Student: What surface of the target does this nanobody cover?

Tutor: The target is a thioesterase domain-containing protein from Mycobacteriales. The binder lies across an N-terminal helix, a second helix, and neighbouring loops and strands. All structures and binding effects here are computed predictions, not experimental findings.

Student: The target sequence is: MTADIFELFELIGYRDAPGSDDEAVVELPVARHVVNTNGGLQGGLLATLVDTAAGKLAMRQLPPGHSVVTSDLNLRYLRPVTAGAARAVARLVHSGKRSMVIQVEIFTVPDNDLAVVASVSFAKIRVKEAAT

The starting binder, numbered sequentially rather than by an antibody scheme, is: QVQLQESGGGLVQPGGSLRLSCAASGFLSLVDYFYWVRQAPGEGREWVSVINGDNGKKYYADSVKGRFTIARDNVKNTLYLLMDSLKSDDTAVYYCAALSPLPFLGGDFAHWGQGTQVTVSS

Structure prediction before any mutation:
């Protein structure tokens, strides 16, 4: 019971990829343990890829001591990702006092076909940790 | 999993210096921020300094600007806090923390070390 979410993400295969100041990029390679019976990346794992890329970008917008929690995540799955990797690219749409909206697109690697379009809304929070 | 271990605390006179270290191990790929956080007796935790693991940008709380320096050795996966011109107000347990923005179903995840005591006393 000592495994944590980072160990799970490592096992699944999520990884950072180079982006820009305005884009956060995270990838999920296609592998046997993350595909459905048709050989495409499992849809829930693609939703997690979206959330992770969006969260990464959202954190860049915040001063120290702040973080985000997901309040809404909406995706449309346009085509399967069956080889190579899924590459999620996050861009800021809006940052308000207590919330953010981030658009995420997933492309196939290496063919660069659009596979998912998504929108993620965050609530801004303070970083908190139990003192004990 | 991510594991953090602080060291380098101790007793020092006002005006003195210390260097804290935090050895990090485990899966660090998605960790975006490394924090130094302190807790004085009877107080809540307060962040002291932060470094962004992606771009290296550094942040300091107003109370320590100009006196403390954060640094990270990516080869050794070690975080440092160089503390100069120490004051009695700096007395606290100092923790390092690793923060990742995994906001799906509950926001980010933080890993904490066990802390190292810094005491500034005449």
């Amino acid at each position: 019971m000592t495994a944590d979410i980072f160990e799970l993400f490592e096992l699944i295969g999520y990884r950072d990829a180079p982006g820009s100041d305005d884009e956060a990029v995270v990838e999920l390679p296609v592998a046997r343990h993350v595909v459905n019976t048709n050989g495409g990346l499992q849809g829930g794992l693609l939703a997690t890829l979206v959330d992770t890329a969006a969260g990464k970008l959202a954190m860049r917008q915040l001063p120290p001591g702040h973080s985000v929690v997901t309040s809404d995540l909406n995706l449309r799955y346009l085509r399967p990702v069956t080889a190579g990797a899924a590459r999620a690219v996050a861009r800021l749409v809006h940052s308000g006092k207590r919330s953010m909206v981030i658009q995420v697109e997933i492309f196939t690697v290496p063919d660069n076909d659009l596979a998912v379009v998504a929108s993620v809304s965050f609530a801004k929070i303070r970083v908190k940790e139990a003192a004990t | 999993q991510v594991q953090l271990q602080e060291s380098g605390g101790g007793l020092v006179q006002p005006g003195g210096s210390l260097r804290l270290s935090c050895a990090a191990s485990g899966f660090l790929s998605l960790v975006d921020y490394f924090y130094w956080v302190r807790q004085a007796p009877g107080e809540g935790r307060e962040w002291v300094s932060v470094i962004n693991g992606d771009n290296g940008k550094k942040y300091y709380a107003d109370s320590v600007k100009g006196r403390f320096t954060i640094a990270r050795d990516n080869v050794k996966n070690t975080l440092y806090l160089l503390m100069d011109s120490l004051k009695s107000d700096d007395t606290a347990v100092y923790y390092c923390a690793a923060l990742s923005p995994l906001p799906f179903l509950g926001g980010d995840f933080a890993h904490w070390g066990q802390g190292t005591q810094v005491t500034v006393s005449s």

Binder Y35 hydrogen-bonds to the backbone of target G65, and binder D54 forms salt bridges with target K56 and R60. Do Y35N and D54Q together make a weaker binder?

Tutor: Yes, weaker by prediction. No reliable pose emerges, so the new contacts are unknown. Shortening residue 35 or removing the charge at 54 could each be responsible.

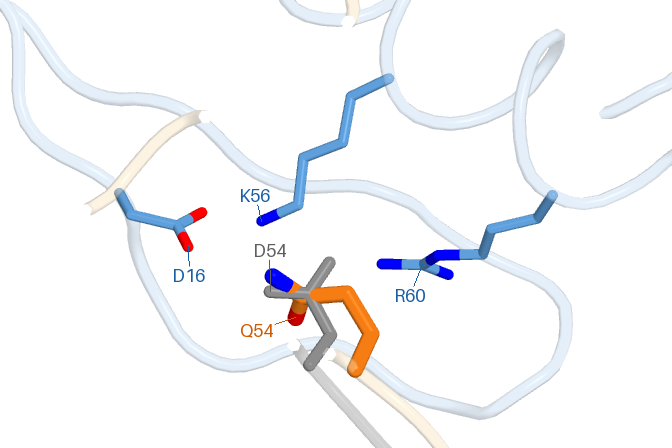
D54Q is shown with the old side chain in gray, the new one in orange, and target D16, K56 and R60 in blue. These views use one predicted model apiece and draw its polar contacts as dashes; the discussion ignores those that don't recur across predictions.

Student: Binder L30 rests against target F9, while binder D108 grazes target V127. Is L30V with D108H a downgrade?

Tutor: Yes, a predicted downgrade, with no dependable placement on the target. Valine may be too short to reach F9, but the two effects cannot be separated.

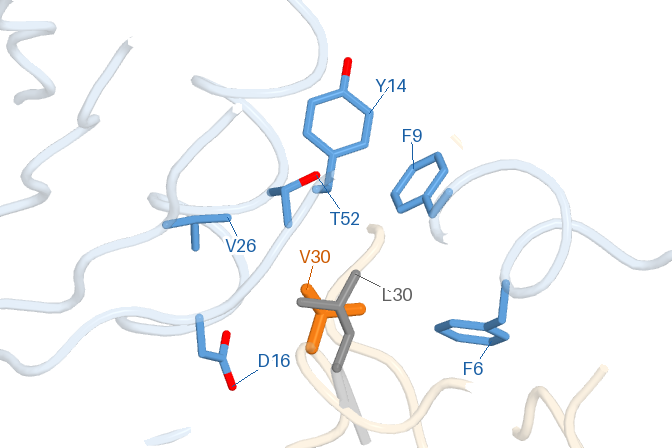
L30V is shown with target F6, F9, Y14, D16, V26 and T52.

Student: Rate S29G with D54L. The serine only brushes target R15 and D16, and the aspartate has those salt bridges.

Tutor: Harmful, most likely, and the modelled pose is uncertain. Leucine cannot pair with positive charges, and glycine may loosen CDR1, so either could contribute.

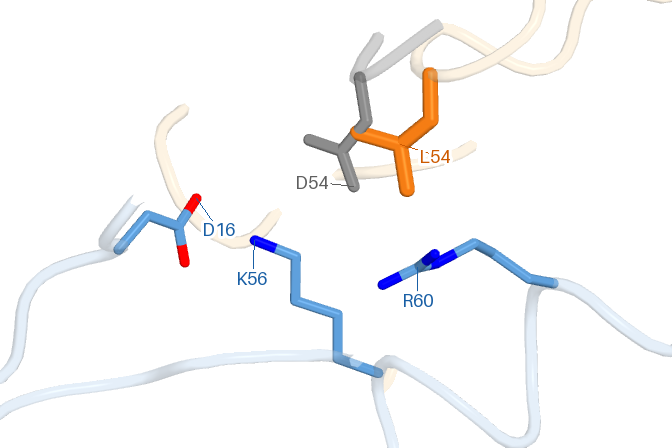
D54L is shown with target D16, K56 and R60.

Student: In CDR3, G106 makes slight contact with target V69. Any binding benefit from G106Y?

Tutor: None, it is a predicted liability, with no trustworthy pose to inspect. Perhaps the loop needs glycine's flexibility or small size. The starting sequence remains the working design.

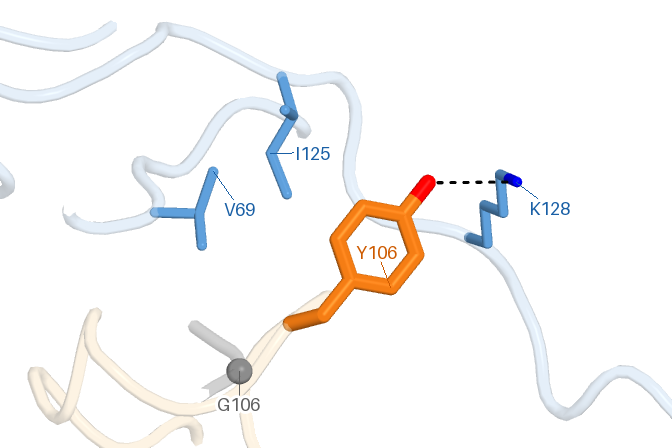
G106Y is shown with target V69, I125 and K128.

Student: Also in CDR3, P101 skims target T52, G55 and K56, and A110 has no stable contact. Would P101T with A110Y weaken binding?

Tutor: In fact, it is predicted to be stronger, and this becomes the working design. T101 sits against target M59. Y110 lies against target E129 and A130 and hydrogen-bonds to the backbone of K128 and A130, plausibly anchoring the target's tail.

The pose also shifts. Binder D32 trades its salt bridge with target K56 for contact with M59, binder Y35 loses its bond to target G65, and binder Y59 reaches target P63. This comparison cannot credit either mutation alone.

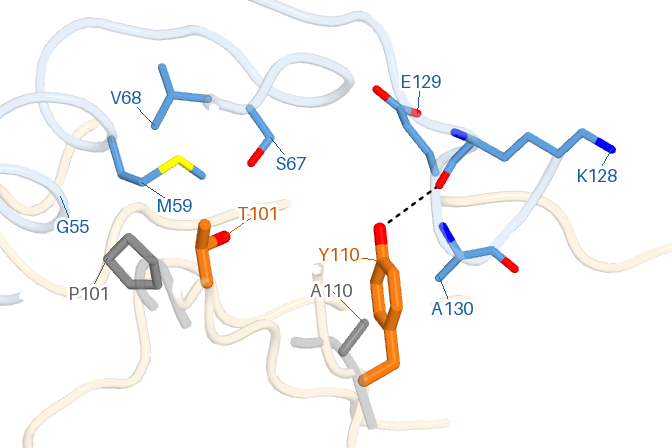
P101T and A110Y are shown with target G55, M59, S67, V68, K128, E129 and A130.

Student: Binder D108 now hydrogen-bonds to target S67 and leans on V127. Should D108V count as a downgrade from the working design?

Tutor: No, a computed upgrade, and it is kept. Valine retains the V127 contact without the hydrogen bond. A nonpolar side chain probably suits that neighbour better than a charge, which is costly to shield from water.

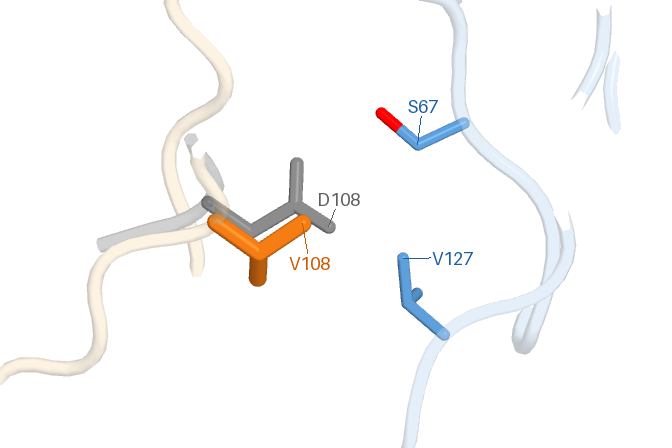
D108V is shown with target S67 and V127.

Student: Y59 in CDR2 lies against target P63 and P64. How would you rate Y59M?

Tutor: Most likely harmful, by prediction. Methionine touches only P64, and binder W47 loses a hydrogen bond to target E129. A flat ring probably covers the prolines better than a flexible chain.

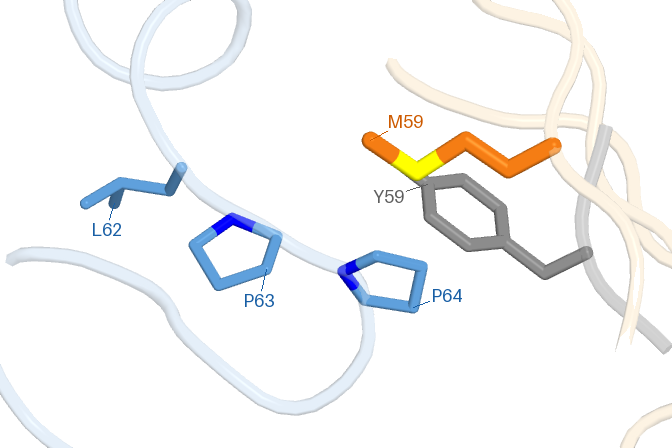
Y59M is shown with target L62, P63 and P64.

Student: Binder D54 currently contacts target K56 and forms a salt bridge with R60, while binder Y59 covers the prolines. Any benefit from D54N with Y59G?

Tutor: None, the predicted loss is large. N54 only grazes target D16, K56 and R60, and G59 has no lasting contact. Binder Q1, W47 and Y110 also lose hydrogen bonding. Removing both charge and ring plausibly undermines CDR2's hold, though their shares are unknown.

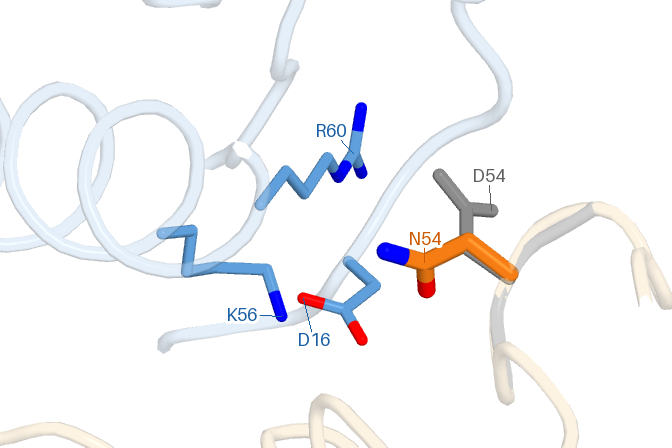
D54N is shown with target D16, K56 and R60, with the old binder superimposed on the new pose.

Student: Binder Y110 holds target K128, E129 and A130. Does reverting it alone, Y110A, make a weaker binder?

Tutor: Yes, the prediction is weaker. Alanine makes no steady contact with the tail, which suggests that tyrosine contributes to the earlier paired gain. Y110 stays.

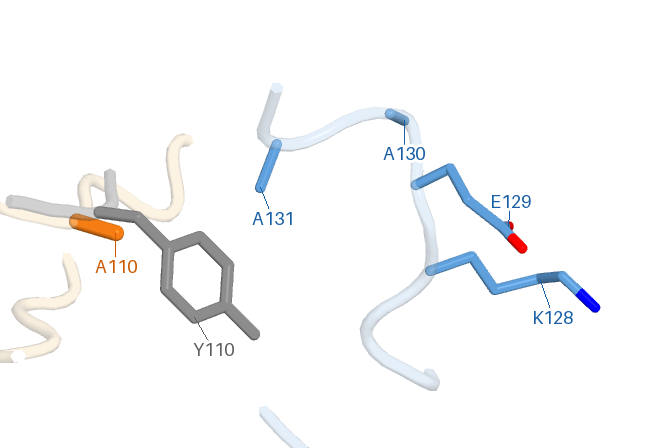
Y110A is shown with target K128, E129, A130 and A131.

Student: Returning to the binder's tyrosine on target P63 and P64, is Y59W a downgrade?

Tutor: No, essentially a lateral move in the predictions. Tryptophan covers the same prolines, supporting the idea that an aromatic face matters here. The working design keeps Y59.

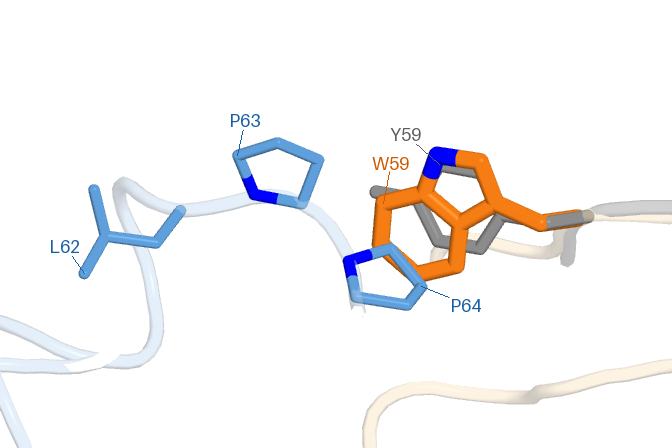
Y59W is shown with target L62, P63 and P64.

Student: Y33 in CDR1 contacts target M59 and P64 and hydrogen-bonds to the backbone of L62. Rate Y33F.

Tutor: Beneficial, most likely, and the predicted gain is carried forward. F33 gives up the hydrogen bond but nestles against target M59, P63 and P64. Binder N52 and N55 gain hydrogen bonds to the backbone of target M59 and R60 respectively, and binder L30 reaches target V26. Removing the hydroxyl may let the ring and CDR2 settle more snugly.

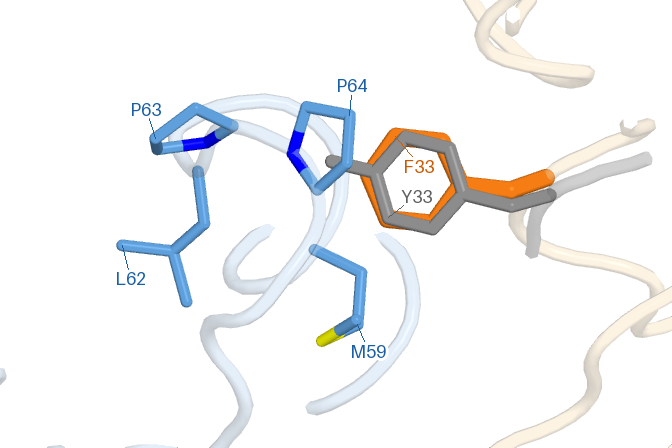
Y33F is shown with target M59, L62, P63 and P64.

Student: Binder N52 has that bond to target M59, and binder L105 lightly touches target I5. Any benefit from N52V with L105V?

Tutor: None, the pair is a major predicted liability. Neither valine keeps a stable contact. Binder P103 gains target G55, but binder F33 leaves the prolines and N55 loses its backbone bond. Valine cannot replace asparagine's side-chain hydrogen bond, so I suspect position 52, although L105V is not ruled out.

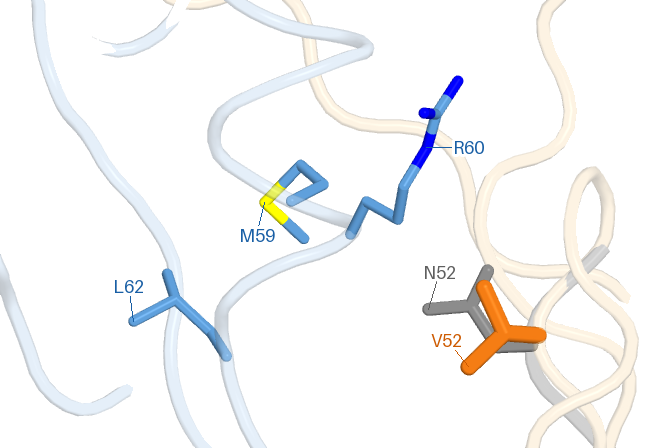
N52V is shown with target M59, R60 and L62.

Student: With F33 in place, binder Y110 still engages target K128, E129 and A130. Does Y110A weaken this design?

Tutor: Yes, modelled binding is weaker here too. The residue's tail contacts vanish again, and the gain at position 33 apparently does not make them dispensable.

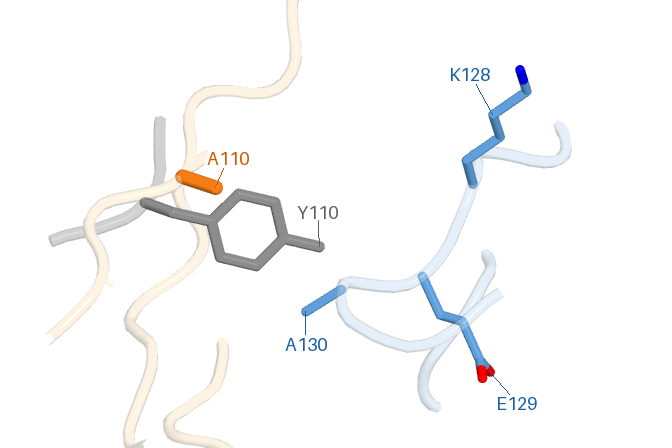
Y110A is shown with target K128, E129 and A130.

Student: Binder F104 sits among target A47, T48, D51, T70 and L73, with its backbone bonded to D51. Binder V108 touches target V127. Is F104V with V108M a downgrade?

Tutor: Yes, a computed downgrade. V104 contacts D51 and T70 and hydrogen-bonds to them through its backbone, but misses A47, T48 and L73. M108 still touches V127. Losing the ring's reach is a plausible cause, though methionine may carry its own cost.

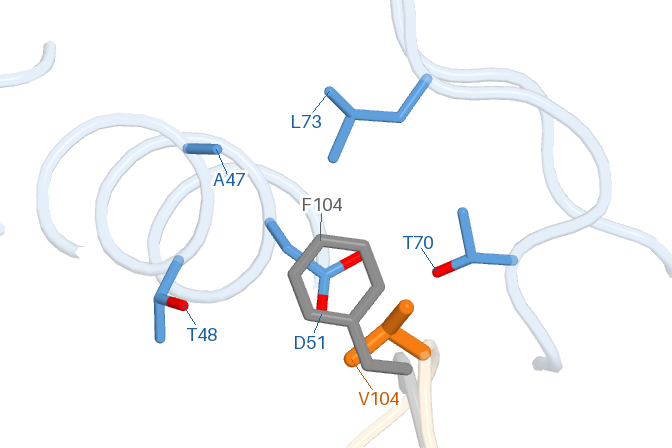
F104V is shown with target A47, T48, D51, T70 and L73.

Student: Neither G53 nor L99 in the working design has a persistent target contact. How do G53A and L99F rate together?

Tutor: Most likely beneficial, by prediction, and both are kept. F99 reaches target V127, while A53 makes no steady contact. Binder L30 loses its contacts with target D16, V26 and T52. The larger ring may fill space beside V127, but an effect of alanine on loop shape is also possible.

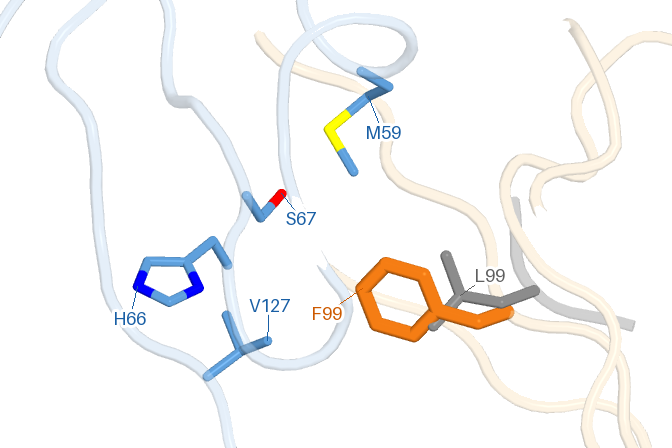
L99F is shown with target M59, H66, S67 and V127.

Student: Binder F33 lies against target M59, P63 and P64, and binder Y110 holds the tail. Any benefit from F33Y with Y110A?

Tutor: None, predicted binding is far worse. Y33 touches target M59 and bonds to the backbone of M59 and L62, but leaves the prolines. A110 loses the tail, and binder W47 loses its bond to target E129. Each substituted residue is the poorer choice in earlier single comparisons, so both probably contribute.

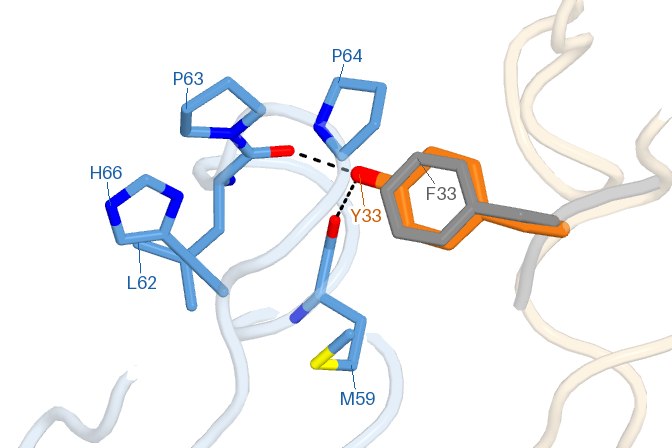
F33Y is shown with target M59, L62, P63, P64 and H66.

Student: Which design is best overall?

Tutor: The one carrying Y33F, G53A, L99F, P101T, D108V and A110Y. It is predicted to bind far better than the start, with a confidently modelled interface.

Its sequence is: QVQLQESGGGLVQPGGSLRLSCAASGFLSLVDFFYWVRQAPGEGREWVSVINADNGKKYYADSVKGRFTIARDNVKNTLYLLMDSLKSDDTAVYYCAAFSTLPFLGGVFYHWGQGTQVTVSS

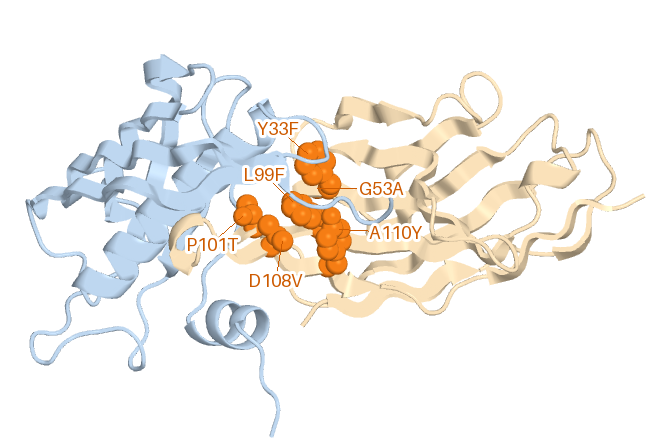
The whole complex is shown with the target in pale blue, the binder in pale orange, and side chains that differ from the start as orange spheres.

Student: So what does this target want from a binder?

Tutor: The predictions favor aromatic faces against target P63 and P64: phenylalanine over tyrosine at binder position 33, and tyrosine or tryptophan at 59. They favor tyrosine at binder 110 to reach the tail's backbone, and nonpolar partners for target V127, namely V108 and, less certainly, F99. Binder F27, L30, L102 and F109 cover the hydrophobic patch of target I5, F6 and F9.

On evidence from paired mutations only, they also favor keeping binder D54 for its charge beside target R60, binder N52 for its bond to the backbone of target M59, and the ring of binder F104. They argue against tyrosine in place of binder G106, against stripping the rings from 59 or 110, and against gaining a hydrogen bond at 33 or 108 at the expense of a nonpolar fit.